Editing a nanobody against Bacillus ParB

The target is the chromosome partitioning protein ParB from Bacillus, or possibly one domain of it: MNSFFIDIFKVQPSQLFLNNDKIMRLQQTFSPPVFALHTPLPIKQLDDKIIFTDGHTRAYLYWQANIKEIPVYWDDDPLHYDLYKLCVDWCLTEQVFHIGHLQHRILPHSQYETQWIKRCRDAEKSLTNYTLF

The starting nanobody, numbered sequentially rather than by an antibody scheme, is: QVQLQESGGGLVEAGGSLRLSCLGSGLISSFTKLGWFRQAPGKEREFVASISTRDGSTNYADSVKGRFTISRDNAKNTVYLQMSSLKPEDTAVYYCAGRKNVIKIVWGQGTQVTVSS

Computed backbone of the complex, before any changes:
Amino acid sequence: MNSFFIDIFKVQPSQLFLNNDKIMRLQQTFSPPVFALHTPLPIKQLDDKIIFTDGHTRAYLYWQANIKEIPVYWDDDPLHYDLYKLCVDWCLTEQVFHIGHLQHRILPHSQYETQWIKRCRDAEKSLTNYTLF
Amino acid sequence: QVQLQESGGGLVEAGGSLRLSCLGSGLISSFTKLGWFRQAPGKEREFVASISTRDGSTNYADSVKGRFTISRDNAKNTVYLQMSSLKPEDTAVYYCAGRKNVIKIVWGQGTQVTVSS
Repeated sequence: MNSFFIDIFKVQPSQLFLNNDKIMRLQQTFSPPVFALHTPLPIKQLDDKIIFTDGHTRAYLYWQANIKEIPVYWDDDPLHYDLYKLCVDWCLTEQVFHIGHLQHRILPHSQYETQWIKRCRDAEKSLTNYTLF
Repeated sequence: QVQLQESGGGLVEAGGSLRLSCLGSGLISSFTKLGWFRQAPGKEREFVASISTRDGSTNYADSVKGRFTISRDNAKNTVYLQMSSLKPEDTAVYYCAGRKNVIKIVWGQGTQVTVSS
């Protein structure tokens, strides 16, 4: 895994919401000045954008700490591209262009389940021909 | 980046048993859910079984309930599918899968199971 640093504002989120319970958990161990203590964040090229494929909560914590250059790596896992494109389109429609735009989209866990998780499951079901888990 | 690798597939007679293994290259506890899917020739991929990494709860497709058991061994970083009372209609490529986040699923490359009559 080859990691490098990128301007946090150049990476497009693929989630509309953050889970407050996860933020509170990760804050207990987050030490942003010491980058070697933290796994780099996965990014990938999607059409004309570089997106986060995971790690939105950690990216948010970097942003909250005013850390503008963050450690990343190219995610080489296959993606469900239609689903990721849809999630990015939702972000663009709601004017979520970088991780800082999620600051007013932090939900309690129960609302995160109903407003984000269920939304993603419903979209996933409509985009596939078989039941997923 | 966690990769999943299946093993244990092969040829087995109807009524027989087979145990599939799925080894992770990184911690499988990093997934929220792990499971097995299968795809027979000319058919769409279908759900077989899943196990939650949070509370260990399991779920099974009706066609395999009572015959297949999913389990995991965190010390060996492995998920298992114990298959018994195998039928020719269980013939398929079996895929291990892990839910990494809300939208990301990691798939293995598959292992062939052939049940002869």

All structures and changes in binding described here are computer predictions, with nothing measured in the lab.

The first variant changes lysine 33 to arginine, alanine 97 to methionine and arginine 99 to tyrosine. It is predicted to engage ParB far less strongly than the starting design, our initial reference. All three original residues touch the target's last residue, Phe133, and Arg99 also forms a salt bridge with ParB's Glu124. The variant has no reliable placement, so its contacts are unknown, but the bulkier side chains at 97 and 99 may crowd Phe133.

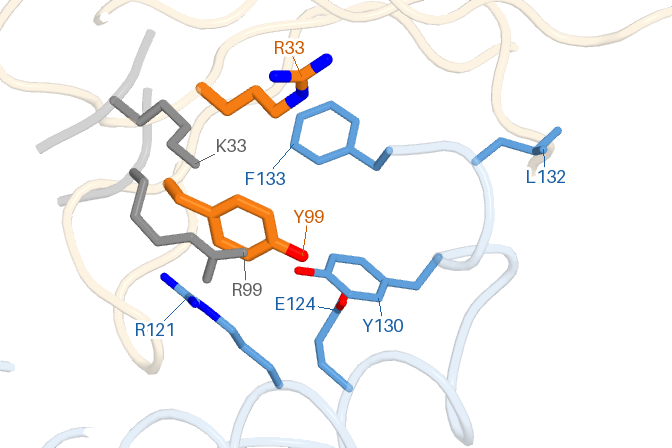
Arginine 99 to tyrosine and lysine 33 to arginine near Glu124 and Phe133, with old side chains gray, new ones orange and target residues blue. Only one of the repeated predictions is pictured each time, with dashes for its possible hydrogen bonds; the text goes by what most predictions agree on, which may be fewer bonds.

Changing leucine 34 to phenylalanine, asparagine 101 to arginine and isoleucine 105 to tyrosine is predicted to make a much poorer binder. In the reference, Asn101 in the CDR3 loop hydrogen bonds to ParB's Asp54 and the backbone of Thr53, while Ile105 lies against its Leu132 and Phe133. No convincing complex emerges. Arginine could complement an aspartate in charge, but may be too long to replace asparagine's short-range bonds.

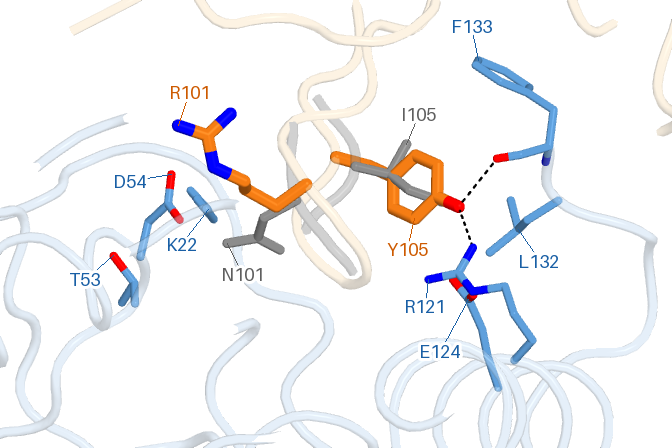
Isoleucine 105 to tyrosine and asparagine 101 to arginine, with target residues Thr53, Asp54, Leu132 and Phe133.

Lysine 33 to proline, serine 52 to isoleucine and isoleucine 105 to valine have essentially no net effect on predicted binding, so the reference stays. Proline keeps the contact with ParB's Phe133, position 52 stays off the interface, and the shorter Val105 only grazes the target. The binder's Arg99 also loses a hydrogen bond to the Phe133 backbone, suggesting that this bond is dispensable.

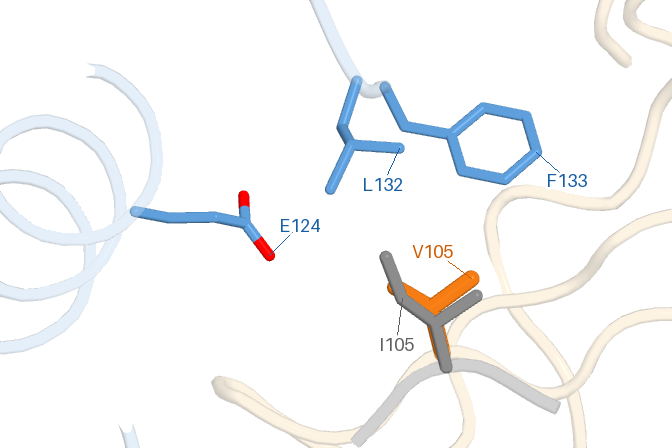
Isoleucine 105 to valine beside target residues Glu124, Leu132 and Phe133.

With lysine 33 to arginine, leucine 34 to phenylalanine, arginine 99 to tyrosine and asparagine 101 to alanine, predicted affinity drops sharply. The binder finds no dependable position. Alanine cannot make Asn101's side-chain hydrogen bonds, but Phe34 and Tyr99 each appeared in an earlier poor variant, so the blame cannot be assigned.

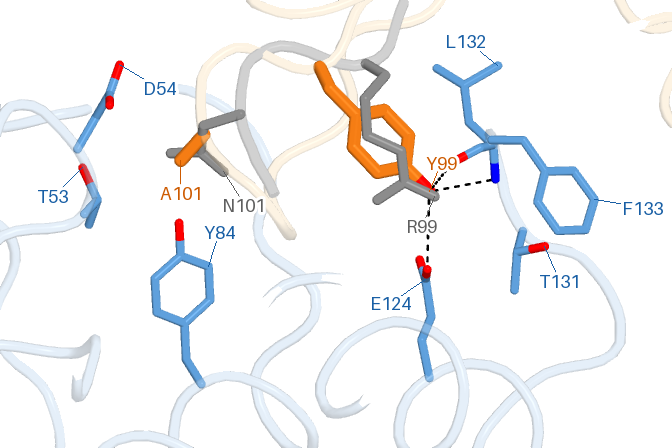
Arginine 99 to tyrosine and asparagine 101 to alanine, with target residues Thr53, Asp54, Glu124 and Phe133.

The variant with lysine 33 to arginine, arginine 54 to tyrosine, valine 102 to proline and isoleucine 105 to methionine is predicted to engage ParB more strongly, and it becomes the reference. Arg33 and Met105 both rest on the target's Phe133, while Tyr54 makes no lasting contact. Pro102 keeps valine's contacts with the helical target residues Trp116, Ile117 and Cys120, but gives up Tyr112 and a backbone hydrogen bond to Arg121. The contacts do not explain the gain. Proline might stiffen CDR3 in a useful shape, though no edit is isolated.

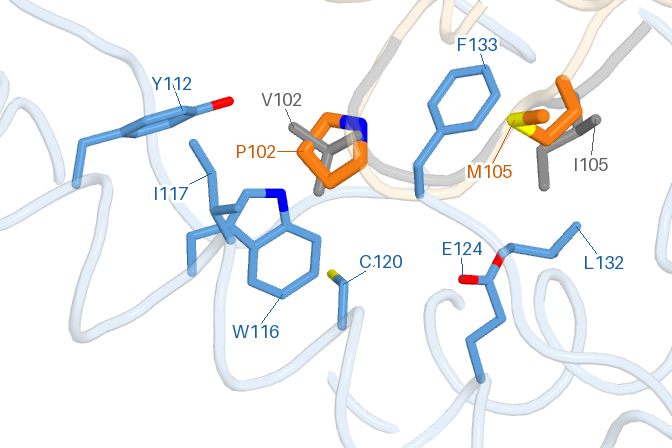
Valine 102 to proline and isoleucine 105 to methionine, with target residues Trp116, Ile117, Cys120 and Phe133.

Against this new reference, arginine 99 to phenylalanine, proline 102 to serine, isoleucine 103 to proline and lysine 104 to tyrosine are predicted to leave a far poorer binder. Ile103 had nestled among ParB's Leu83, Tyr84, Cys87 and Cys120, and Lys104 had formed salt bridges with its Asp75 and Asp77. The variant cannot be placed with confidence, plausibly because it disturbs a hydrophobic anchor and removes a complementary charge together.

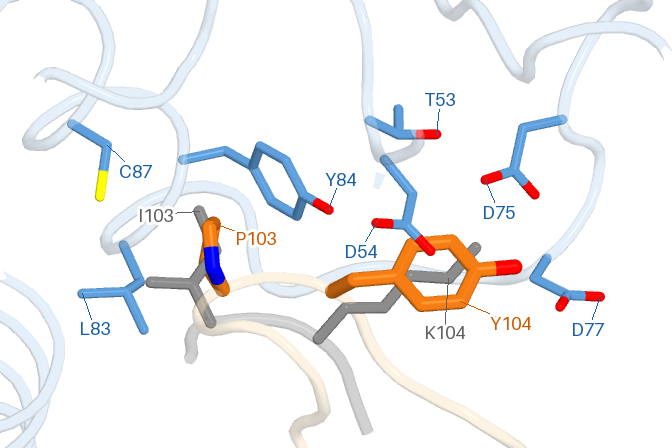
Lysine 104 to tyrosine and isoleucine 103 to proline, with target residues Asp75, Asp77, Leu83, Tyr84 and Cys87.

The computed effect of arginine 33 to proline, serine 52 to isoleucine, proline 102 to valine and methionine 105 to valine is unfavorable. Val102 recovers its contacts with ParB's Tyr112 and Arg121, and Pro33 still meets Phe133, but Val105 only brushes that ring. This is the third variant with Tyr54 added, which suggests that the tyrosine alone cannot supply the earlier gain.

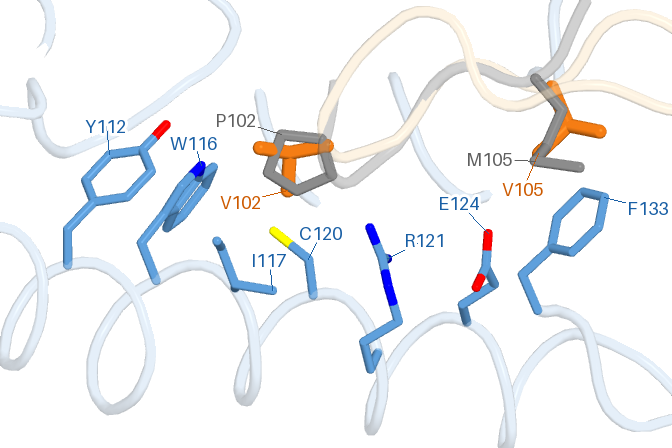
Proline 102 to valine and methionine 105 to valine, with target residues Tyr112, Trp116, Arg121 and Phe133.

Predicted affinity falls steeply with glycine 98 to valine, proline 102 to leucine and isoleucine 103 to methionine. Gly98 had been just within reach of ParB's Phe133, and the other two residues sat against its helices. No trustworthy arrangement is found. Since the replacements are all hydrophobic, the trouble may lie in side-chain shape or in losing glycine's backbone freedom.

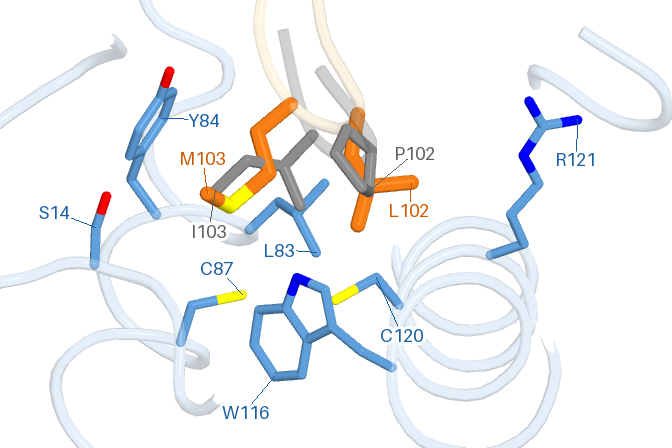
Isoleucine 103 to methionine and proline 102 to leucine, with target residues Leu83, Tyr84, Cys87, Trp116 and Cys120.

A variant carrying leucine 34 to aspartate, serine 50 to alanine, lysine 100 to alanine and isoleucine 103 to leucine is predicted to engage ParB much less strongly. Leu103 reaches the same target residues as isoleucine, but the binder shifts. Positions 34 and 50 lose touch with ParB's Phe133, framework Trp107 leaves its Leu132, and Ala100 only skims its Lys22 and Asp54. A charge at 34, which normally points into a nanobody's core, may unsettle the fold.

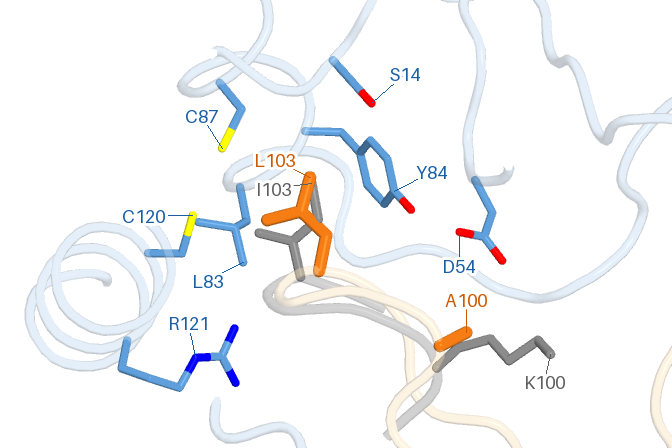
Isoleucine 103 to leucine and lysine 100 to alanine, with target residues Asp54, Leu83, Tyr84 and Cys87.

Threonine 32 to isoleucine, leucine 34 to asparagine, isoleucine 103 to leucine and methionine 105 to isoleucine are predicted to give a poorer binder. Ile32 in CDR1 gains a hydrophobic contact with ParB's Ile117, and the other three keep their partners. Elsewhere, the binder's Trp107 leaves the target's Leu132, and its Arg33 moves near the like-charged target residue Arg121. Those changes may outweigh the new contact, or leucine may fit less snugly at 103.

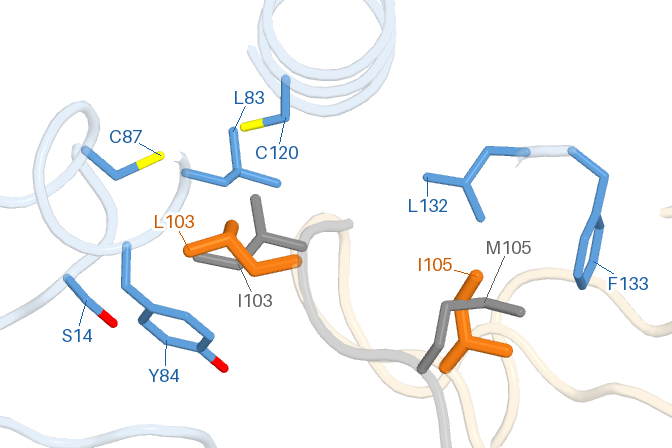
Isoleucine 103 to leucine and methionine 105 to isoleucine, with target residues Leu83, Tyr84, Cys87 and Phe133.

Arginine 33 to isoleucine, leucine 34 to tyrosine, asparagine 101 to tyrosine and proline 102 to leucine have a strongly unfavorable effect on predicted binding. There is no credible complex to inspect. A large ring at 101 probably cannot reproduce asparagine's bonds to ParB's Thr53 and Asp54, although the other edits could also be responsible.

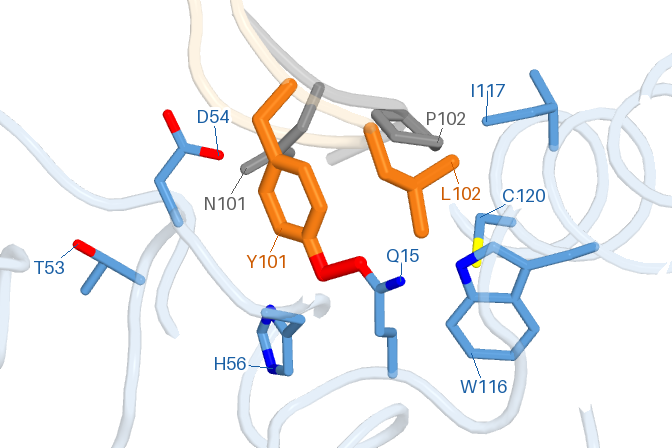
Proline 102 to leucine and asparagine 101 to tyrosine, with target residues Thr53, Asp54, Trp116 and Ile117.

For leucine 34 to lysine, alanine 97 to arginine, asparagine 101 to methionine and isoleucine 103 to leucine, predicted affinity goes far down. The binder's placement is again unresolved. Methionine lacks Asn101's hydrogen-bonding amide, and arginine puts a long, charged side chain where a methyl group met ParB's Phe133. Either could be costly.

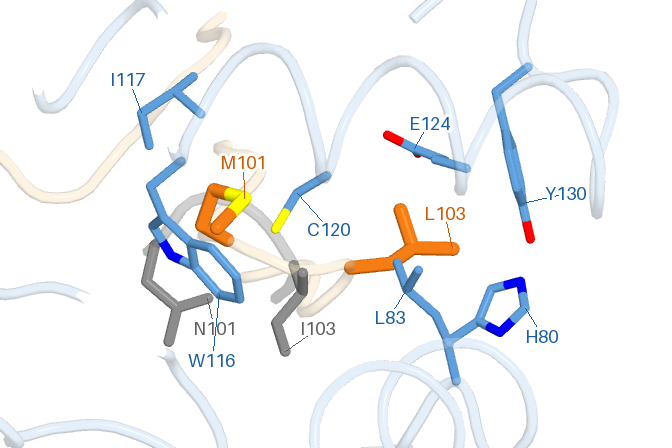
Isoleucine 103 to leucine and asparagine 101 to methionine, with target residues Leu83, Trp116, Ile117 and Cys120.

The variant with serine 30 to threonine, leucine 34 to glycine and arginine 99 to glutamine is predicted to engage ParB about as strongly as the reference, which is kept. Thr30 stays clear of the target, and Gly34 remains at the fringe of Phe133. Gln99 still lies against that ring, shedding both the salt bridge to ParB's Glu124 and the repulsion from its Arg121. The binder's Lys100 gains a salt bridge with the target's Asp54. Position 99 apparently needs no charge, so the earlier aromatic variants may have suffered from bulk.

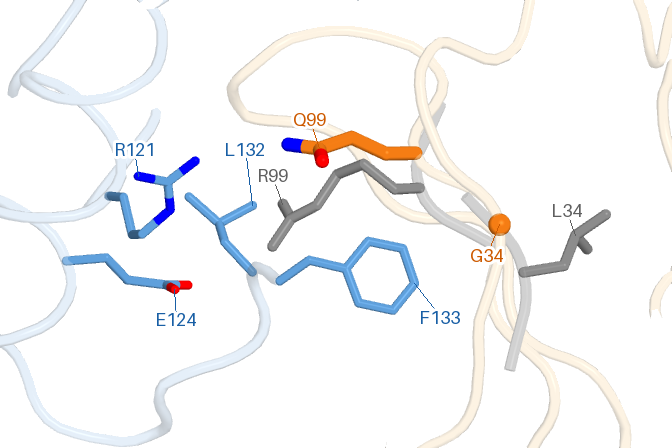
Arginine 99 to glutamine and leucine 34 to glycine, with target residues Arg121, Glu124 and Phe133.

Arginine 33 to methionine, lysine 100 to asparagine, lysine 104 to isoleucine and valine 106 to lysine are predicted to make a far poorer binder, with no settled position on the target. Isoleucine cannot replace Lys104's salt bridges to ParB's Asp75 and Asp77. The new lysine at 106, where valine only grazed Asp77, does not rescue the design, hinting that the charge must be precisely placed.

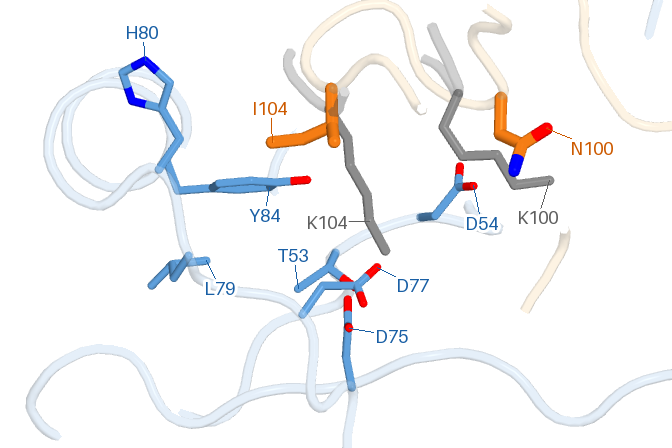
Lysine 104 to isoleucine and lysine 100 to asparagine, with target residues Asp54, Asp75 and Asp77.

The modelled effect of glycine 35 to isoleucine, serine 50 to tryptophan and proline 102 to tryptophan is unfavorable. Ile35 and Trp50 both press against ParB's Phe133, while Trp102 leaves its Ile117 and reaches Ser14, Gln15 and His56. The binder shifts, pulling its Arg99 off the target's Phe133 and its Ile103 off Cys87. The added bulk seems to buy new contacts by displacing established ones.

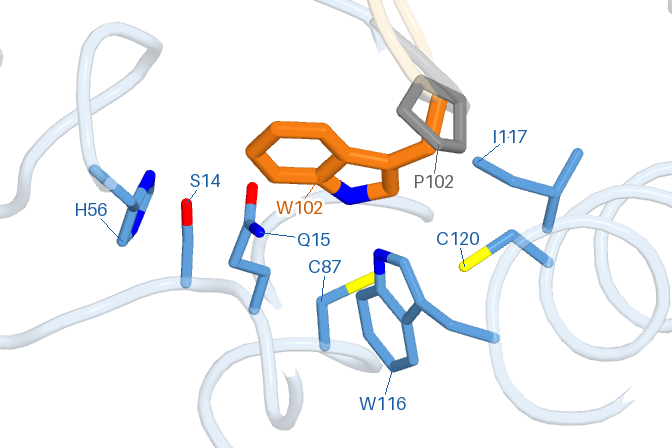
Proline 102 to tryptophan among target residues Ser14, Gln15, His56, Trp116 and Cys120.

With threonine 32 to isoleucine, leucine 34 to glycine and arginine 99 to glutamine, predicted affinity goes up, and this variant becomes the reference. Ile32 meets ParB's Ile117, where threonine had no steady partner, and Gln99 keeps Phe133. The binder's Lys100 pairs with the target's Asp54, and its Tyr54 touches His109 and hydrogen bonds to Asp21, while framework Phe37 and Trp107 release Leu132. Gly34 and Gln99 were neutral alongside Thr30, so Ile32 is the likeliest contributor. Its earlier appearance in a poorer variant suggests that context matters.

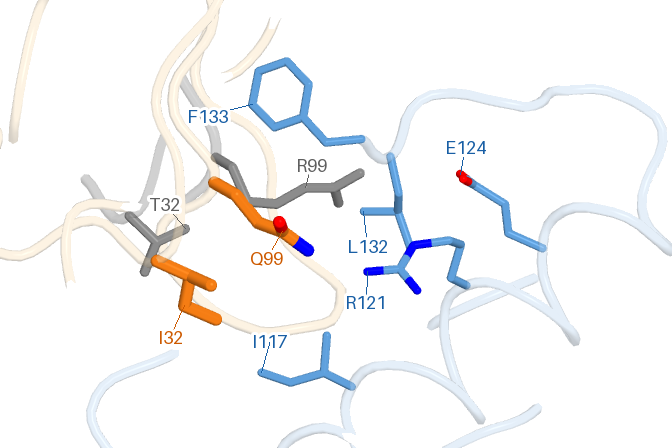
Arginine 99 to glutamine and threonine 32 to isoleucine, with target residues Ile117, Arg121, Glu124 and Phe133.

That variant is the best overall, carrying Ile32, Arg33, Gly34, Tyr54, Gln99, Pro102 and Met105. It is predicted to bind far better than the start, though its modelled interface is only moderately confident. Its sequence is: QVQLQESGGGLVEAGGSLRLSCLGSGLISSFIRGGWFRQAPGKEREFVASISTYDGSTNYADSVKGRFTISRDNAKNTVYLQMSSLKPEDTAVYYCAGQKNPIKMVWGQGTQVTVSS

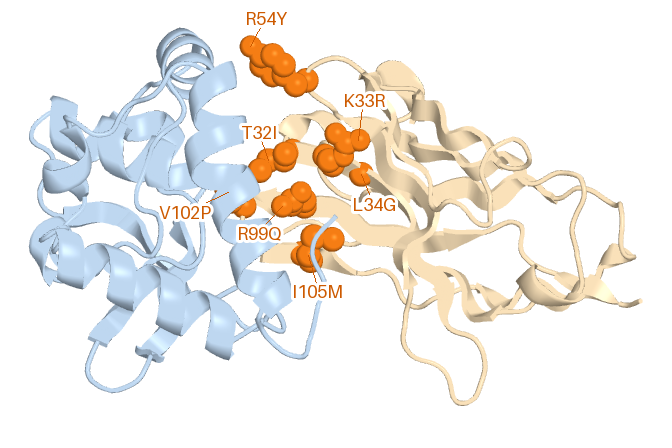
The final complex, with the target pale blue, the binder pale orange and side chains that differ from the start as orange spheres.

The predictions favor an interface carried by CDR3. They favor asparagine at 101 for ParB's Thr53 and Asp54, a compact hydrophobic residue such as proline at 102 against Trp116 and Ile117, isoleucine at 103 among Leu83, Tyr84 and Cys87, and lysine at 104 for Asp75 and Asp77. Every variant that altered 101, 103 or 104 fared worse, though always with other edits present.

ParB's Phe133 is the other focus, cradled by the binder's Arg33, Phe37, Phe47, Ser50, Ala97, Gln99 and Met105. Here the predictions favor keeping 50 and 97 small and 99 slender and polar. At the edges, they favor isoleucine at 32 for the target's Ile117, lysine at 100 for its Asp54 and tyrosine at 54 for its Asp21 and His109. They argue against aromatic rings at 99, aromatic or charged residues at 34, and large side chains at 102.